Mutating an antibody Fv against a plant acyl-CoA-binding domain

A tryptophan, set in a loop between an alanine and an arginine, is the landmark of this site on the ACB domain of Arabidopsis thaliana acyl-CoA-binding domain-containing protein 4. All structures here, and all gains, losses and ties in binding, are computed rather than measured.

Target sequence: YPERFYAAASYVGLDGSDSSAKNVISKFPDDTALLLYALYQQATVGPCNTPKPSAWRPVEQSKWKSWQGLGTMPSIEAMRLFVKILEEDDPGWYS

Starting Fv: VH: QVQLQQSGPRLVRPSQTLSLTCAISGDSVSSDGLLWSWIRQSPSRGLEWLGRTLYDDEWKNEYAVSVKSRITVNPDTSRNQFTLQLNSVTPEDTALYYCARVDTRKLGLDFDYWGQGTLVTVSS VL: QSALTQPASVSGSPGQSITISCTGTSSDIGSTDEVTWYQQHPDKAPKVLLYYVSKRGSGVSSRFSGSKSGNTASLTISGLQAEDQADYHCSSYGSDENLVFGGGTKLTVL

The predicted pose of the binder on its target:
């Protein structure tokens, strides 16, 4: 399962490997995009471990709040949910 | 549905204080994840952000450098509104003033709701 | 002077595509995807067209698209229509976390 998760993260552009791919994340509804971002952080870093960002940077706050809201979700569960959400919103992504 | 209704004087004399009010319906001024801003627009300078307020465990304010020494933005939770005070005005403060909302619960949705605008003239 | 530079005016004929640029620095446009475009018709408040560089606001036609390269954000309007005649503004965040606007662009549809 780790391999399928990393492929999904690369496809949406969250792993930082390709600047052209980051436009895929922008095509999702905002709530979905924020959730995928949070699940990526939970899967790769673990539970939220950074201080709350500046209130004057709205996007950074939204990203942080979404990550913090996942609580203690295990890494493997975050990976599975990430891939599941991508498959539901973009079924052809893996081809 | 969110609505921002502005009120305040349309003529202010030089050296006096400009005061405007933005009344909010459909939201609370203290809602988590919302910022409340004042913006003005003039032919010579276009749109100019002036300042903002938000509630995040406490009230926080931030002001544009150009007006920081003269501006105050005050939230009022009992009336569900926020005000602009701009001291020591000059004719260069003549502009169309707007209040507007920022929604931090989304991917950077800046100024998704605006007040109707108040044209303020600073003249003798 | 605005912190973000836009052309003062652009024009196009119905059916054509036009692009409006918004140029900043590595401290604002170049450092963030928090870039917003607004449409403003005469005597009305601005309305969000695009946010997060390229996401369309609610009810905004797919004729409006956005992109960013280096320190320049771009708004493209395809299939130009008479009702697109308006002022267009961009905004971003500076290095001091202050919001900055472009000088505005008047679009004329000929």
């Amino acid at each position: 399962y780790p391999e399928r998760f990393y492929a999904a993260a690369s496809y949406v552009g969250l792993d930082g490997s390709d600047s052209s791919a980051k436009n895929v994340i922008s095509k999702f509804p905002d709530d979905t995009a924020l959730l995928l971002y949070a699940l990526y952080q939970q899967a790769t870093v673990g539970p939220c471990n950074t201080p709350k960002p500046s209130a004057w940077r709205p996007v950074e706050q939204s990203k942080w709040k979404s990550w913090q809201g996942l609580g203690t979700m295990p890494s493997i569960e975050a990976m599975r949910l990430f891939v599941k959400i991508l498959e539901e919103d973009d079924p052809g992504w893996y081809s | 549905q969110v609505q921002l209704q502005q009120s305040g004087p349309r003529l202010v004399r030089p050296s006096q204080t400009l005061s405007l009010t933005c009344a909010i319906s459909g939201d609370s001024v203290s809602s988590d994840g919302l910022l409340w801003s004042w913006i003005r627009q003039s032919p010579s300078r276009g749109l100019e952000w002036l300042g903002r307020t938000l509630y995040d465990d406490e009230w926080k304010n931030e002001y544009a450098v150009s007006v920081k020494s003269r501006i105050t933005v005050n939230p009022d939770t009992s009336r569900n509104q926020f005000t602009l005070q701009l001291n020591s005005v000059t004719p260069e403060d003549t502009a169309l003033y707007y209040c507007a909302r920022v929604d931090t619960r989304k991917l950077g949705l800046d100024f998704d709701y605006w007040g109707q605008g108040t044209l303020v003239t600073v003249s003798s | 002077q605005s912190a973000l530079t836009q052309p003062a005016s652009v024009s196009g004929s119905p059916g054509q595509s036009i692009t409006i640029s918004c140029t900043g620095t590595s401290s604002d446009i170049g450092s963030t995807d928090e870039v917003t475009w607004y449409q403003q018709h005469p005597d009305k408040a601005p309305k969000v067209l695009l946010y997060y560089v390229s996401k369309r606001g609610s009810g905004v036609s797919s004729r409006f698209s956005g992109s960013k390269s280096g320190n320049t954000a771009s708004l493209t309007i395809s299939g130009l229509q008479a009702e697109d005649q308006a002022d267009y503004h961009c905004s971003s965040y500076g290095s001091d976390e202050n919001l900055v606007f472009g000088g505005g662009t008047k679009l004329t549809v000929l």

Numbering is sequential along each chain. Antibody residues carry VH or VL, and unprefixed residues belong to the target.

At the start, VH side chains surround that tryptophan, W56, while VL E34 forms a salt bridge with R57. On a nearby helix, D30 meets VH L107, VL Y51 and VL K55. Each variant is built on and compared with the template, the best design so far.

VH G108R + VL E97S is a poorer predicted binder. In the template, VL E97 in CDR-L3 hydrogen-bonds to S54 and lies against W56 and R57, while VH G108 in CDR-H3 grazes V59. The variant cannot be placed reliably, so it is unclear which mutation does the harm.

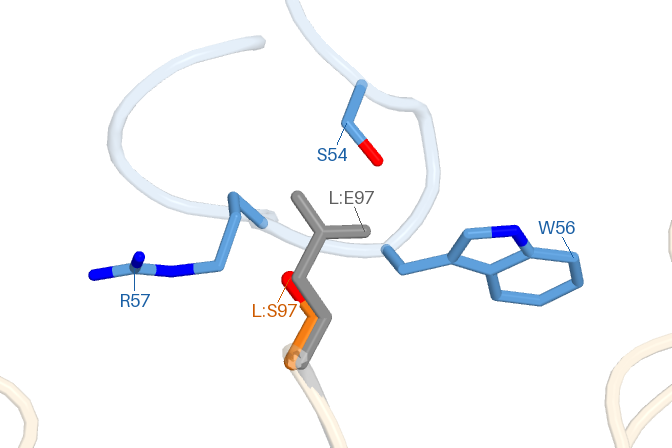
VL E97S laid onto the template's pose, with the old side chain gray, the new one orange and target S54, W56 and R57 blue. Each close-up shows one of several predicted models, with close polar atoms joined by dashes; a bond that most other predictions lack is treated as absent in the text.

VH K60E + VH L107I + VL E34L + VL E97T gives a far poorer predicted binder, with no dependable pose. The original residues touch W56, D30, L34 and R57, among others. Removing both VL carboxylates near the positive R57 is a plausible cost, though no mutation is isolated.

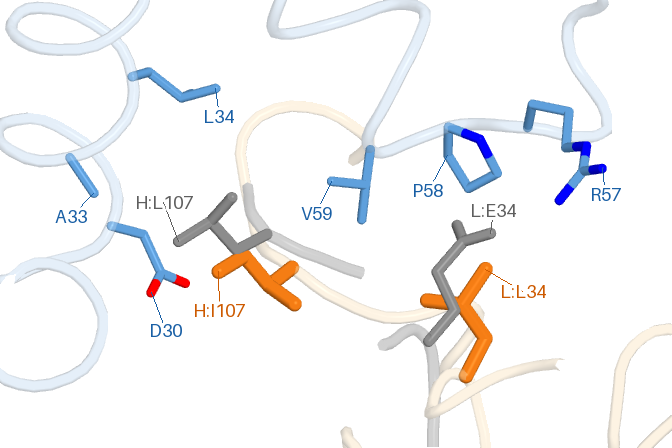
VH L107I and VL E34L with target D30, L34, R57 and V59.

With VH D32W + VH G33Y + VH V102W + VL Y51K, the Fv is a much poorer predicted binder. The mutations remove the side chains that pair with K65, rest on P58 and hydrogen-bond to D30. The added aromatic bulk may also crowd the interface, but there is no trustworthy structure to confirm it.

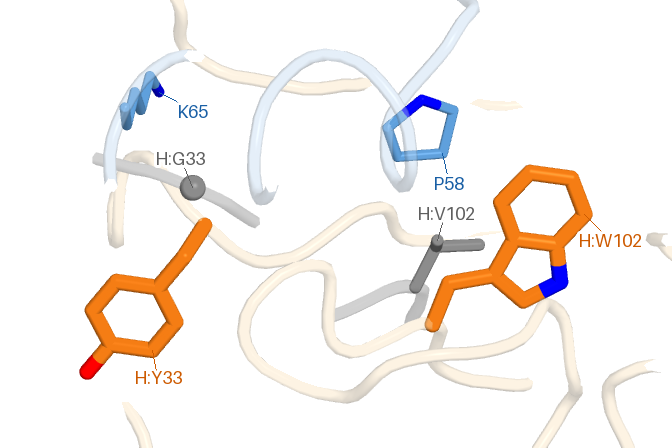
VH V102W and VH G33Y with target P58 and K65.

VH L107H alone makes a far poorer predicted binder. The leucine, in CDR-H3, nestles against D30 and L34, whereas the histidine variant finds no convincing placement. A rigid, polar ring probably suits this helical patch less well than an aliphatic chain.

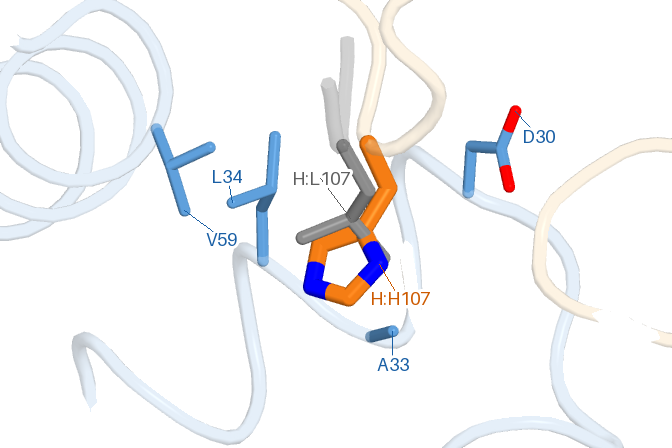
VH L107H with target D30, A33, L34 and V59.

VH R52V + VH L107M leaves predicted binding about the same. The valine still touches W56, and the methionine covers D30 and L34, reaches K63 and adds a backbone hydrogen bond to D30. Other contacts come and go. A flexible, nonpolar chain appears able to stand in for leucine, but the starting design remains the template.

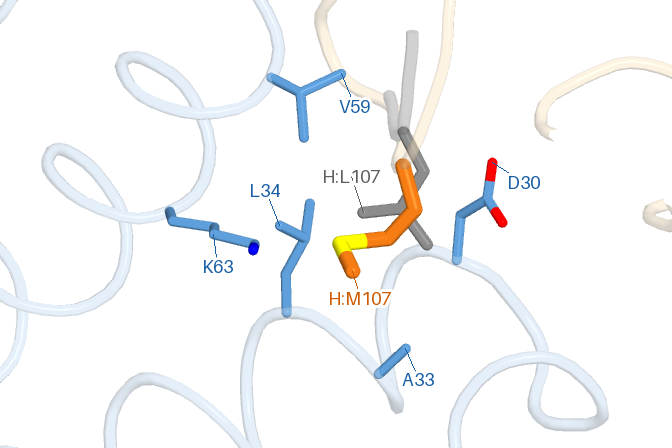
VH L107M with target D30, L34, V59 and K63.

VL Y93L is a better predicted binder and becomes the template. The CDR-L3 tyrosine rests on P58, while the leucine only brushes W56 and R57. Elsewhere, VL E97 gains a salt bridge to R57 and VH L107 a backbone hydrogen bond to D30, as the links from VH D32 to K65, VH K106 to S62 and VL T32 to R57 disappear. The benefit may be indirect, with a smaller side chain letting the loops resettle.

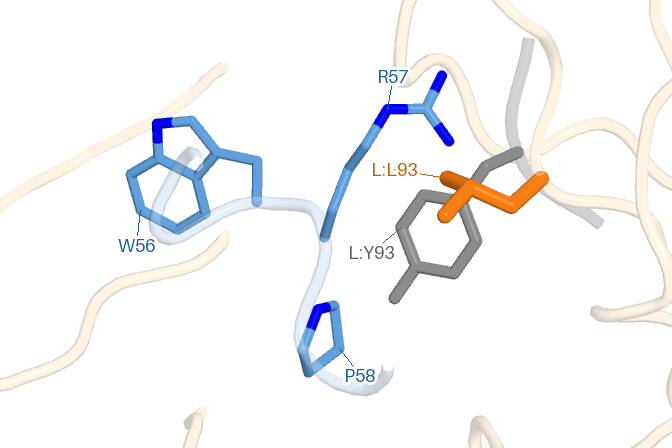
VL Y93L with target W56, R57 and P58.

VL G94A is neither a better nor a poorer predicted binder, so the template stands. The glycine scarcely reaches R57, and the alanine hydrogen-bonds to it through the backbone. An extra hydrogen bond need not improve a design.

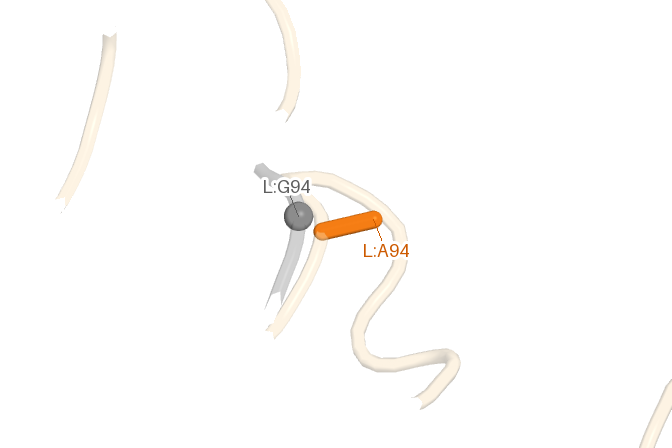
VL G94A, with no target residue near enough to be drawn.

VH L35I + VH L107Y + VL L93F + VL G94Y yields a far poorer predicted binder whose placement is uncertain. In the template, VH L35 touches W56, VH L107 sits against D30 and L34, and both VL positions skim R57. Aromatic rings may be too large here, although the blame cannot be divided.

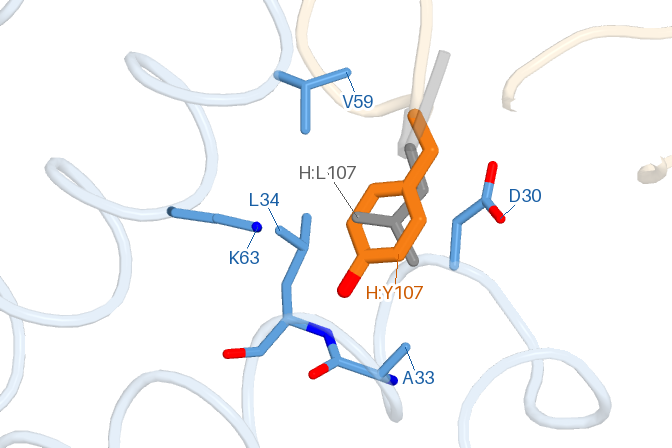
VH L107Y with target D30, L34, V59 and K63.

VH L107R + VH G108Y is a much poorer predicted binder, without a reliable pose. A charged chain replaces the leucine against D30 and L34, and a large ring replaces the glycine beside V59. Either could disturb the fit of CDR-H3.

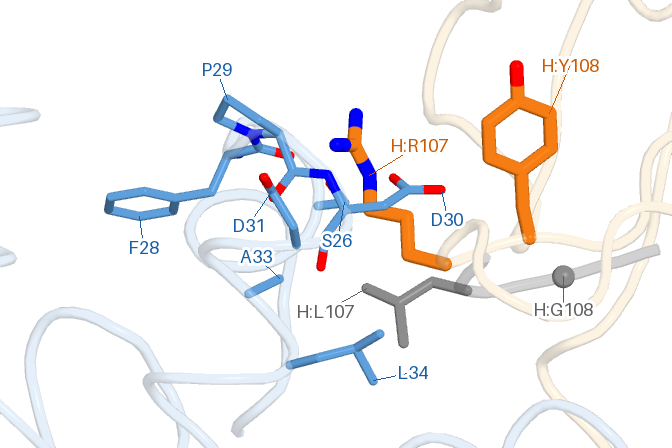
VH L107R + VH G108Y laid onto the template's pose, with target S26, F28, D30 and L34.

VH L34D + VL G94A + VL S95E + VL E97S produces a better predicted binder, and all four mutations are carried forward. VL A94 gains a backbone hydrogen bond to R57 as VL position 95 loses one. VL S97 hydrogen-bonds to R57, giving up the glutamate's salt bridge and its contacts with S54 and W56. The salt bridge from VL E34 to R57 reappears, and VH D56 gains a hydrogen bond to Q61. VH position 34 has no lasting contact before or after. A better arrangement around R57 may explain the gain, but the credit belongs to the set.

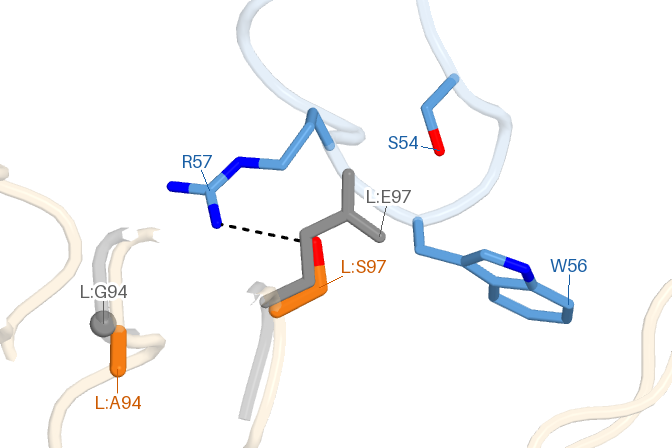
VL E97S and VL G94A with target S54, W56 and R57.

VH L109I is a comparable predicted binder and is not kept. The leucine only grazes P58 and the isoleucine has no persistent contact, so there seems little to lose.

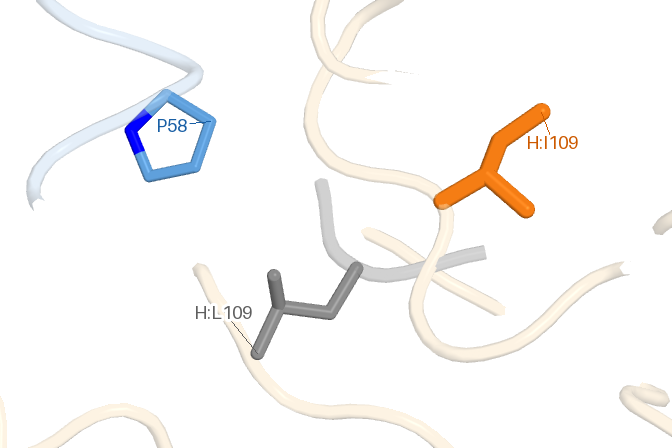
VH L109I with target P58.

VL K55Q makes a poorer predicted binder. The CDR-L2 lysine forms a salt bridge with D30 and hydrogen-bonds to the backbone of S26 and F28. Glutamine touches S26 and hydrogen-bonds to D30, but lacks the charge and those backbone bonds. New contacts from VL Y52 to V59 and K63 apparently do not compensate.

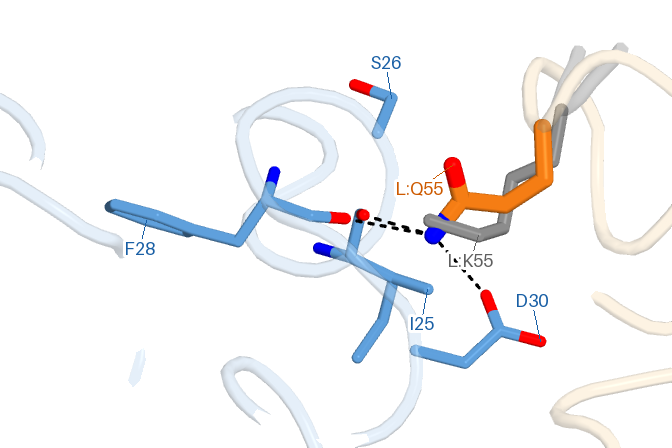
VL K55Q with target I25, S26, F28 and D30.

With VH D56W, the Fv is a far poorer predicted binder. The CDR-H2 aspartate pairs with K52 and hydrogen-bonds to Q61. The tryptophan instead lies against P58 and V59, bonding to S62 and the P58 backbone, in a different binding pose. Lost charge or added bulk probably unsettles the original arrangement.

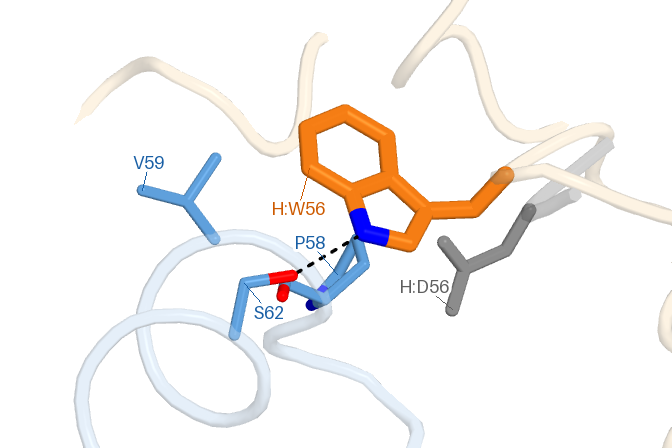
VH D56W with target P58, V59 and S62, the template laid onto the new pose.

VH N61T + VL Y51N is about as good a predicted binder as the template, which stays. VH position 61 brushes W56 either way. The asparagine loses the framework tyrosine's hold on D30, and VH contacts with A55, Q61 and S62 lapse. New hydrogen bonds from VL D33 and VL Y52 to S20 may offset this.

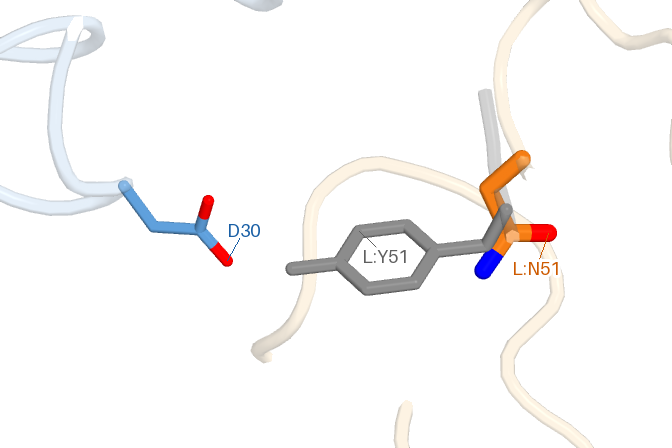
VL Y51N with target D30.

VH D57N + VL T32L is a better predicted binder and is adopted. VH position 57 loses a marginal contact with K52, and VL position 32 stays at the fringe of R57. VL L93 gains a backbone hydrogen bond to R57, while VH D56 loses its bond to Q61. These small shifts do not clearly explain the improvement.

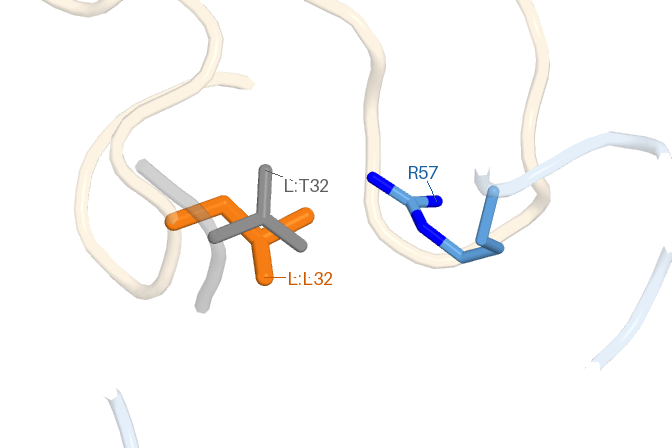
VL T32L with target R57.

This variant is the best overall and a far better predicted binder than the start, with a confidently modelled interface. It carries VH L34D + VH D57N + VL T32L + VL Y93L + VL G94A + VL S95E + VL E97S.

Final Fv: VH: QVQLQQSGPRLVRPSQTLSLTCAISGDSVSSDGDLWSWIRQSPSRGLEWLGRTLYDNEWKNEYAVSVKSRITVNPDTSRNQFTLQLNSVTPEDTALYYCARVDTRKLGLDFDYWGQGTLVTVSS VL: QSALTQPASVSGSPGQSITISCTGTSSDIGSLDEVTWYQQHPDKAPKVLLYYVSKRGSGVSSRFSGSKSGNTASLTISGLQAEDQADYHCSSLAEDSNLVFGGGTKLTVL

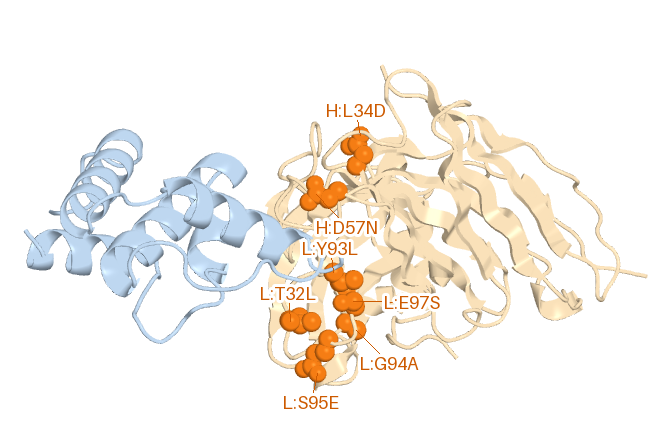
The final complex, with the target pale blue, the Fv pale orange and the mutated side chains as orange spheres.

For this target, the predictions favor surrounding W56 with leucines and long side chains, here VH L35, VH R52, VH L54, VH K60 and VH E62, with VH T104 against P58 and S62. They favor meeting R57 with an acid at VL 34 and the CDR-L3 backbone, and prefer leucine to tyrosine at VL 93. The patch around D30 and L34 appears to want leucine or methionine at VH 107 and a positive charge at VL 55, while K52 is well matched by aspartate at VH 56.

The clearest things to avoid are histidine at VH 107, glutamine at VL 55 and tryptophan at VH 56. Combinations that put aromatic rings or arginine into CDR-H3 also fare badly. The predicted gains come with the main anchors intact and their surroundings adjusted, mostly in the VL loops facing R57.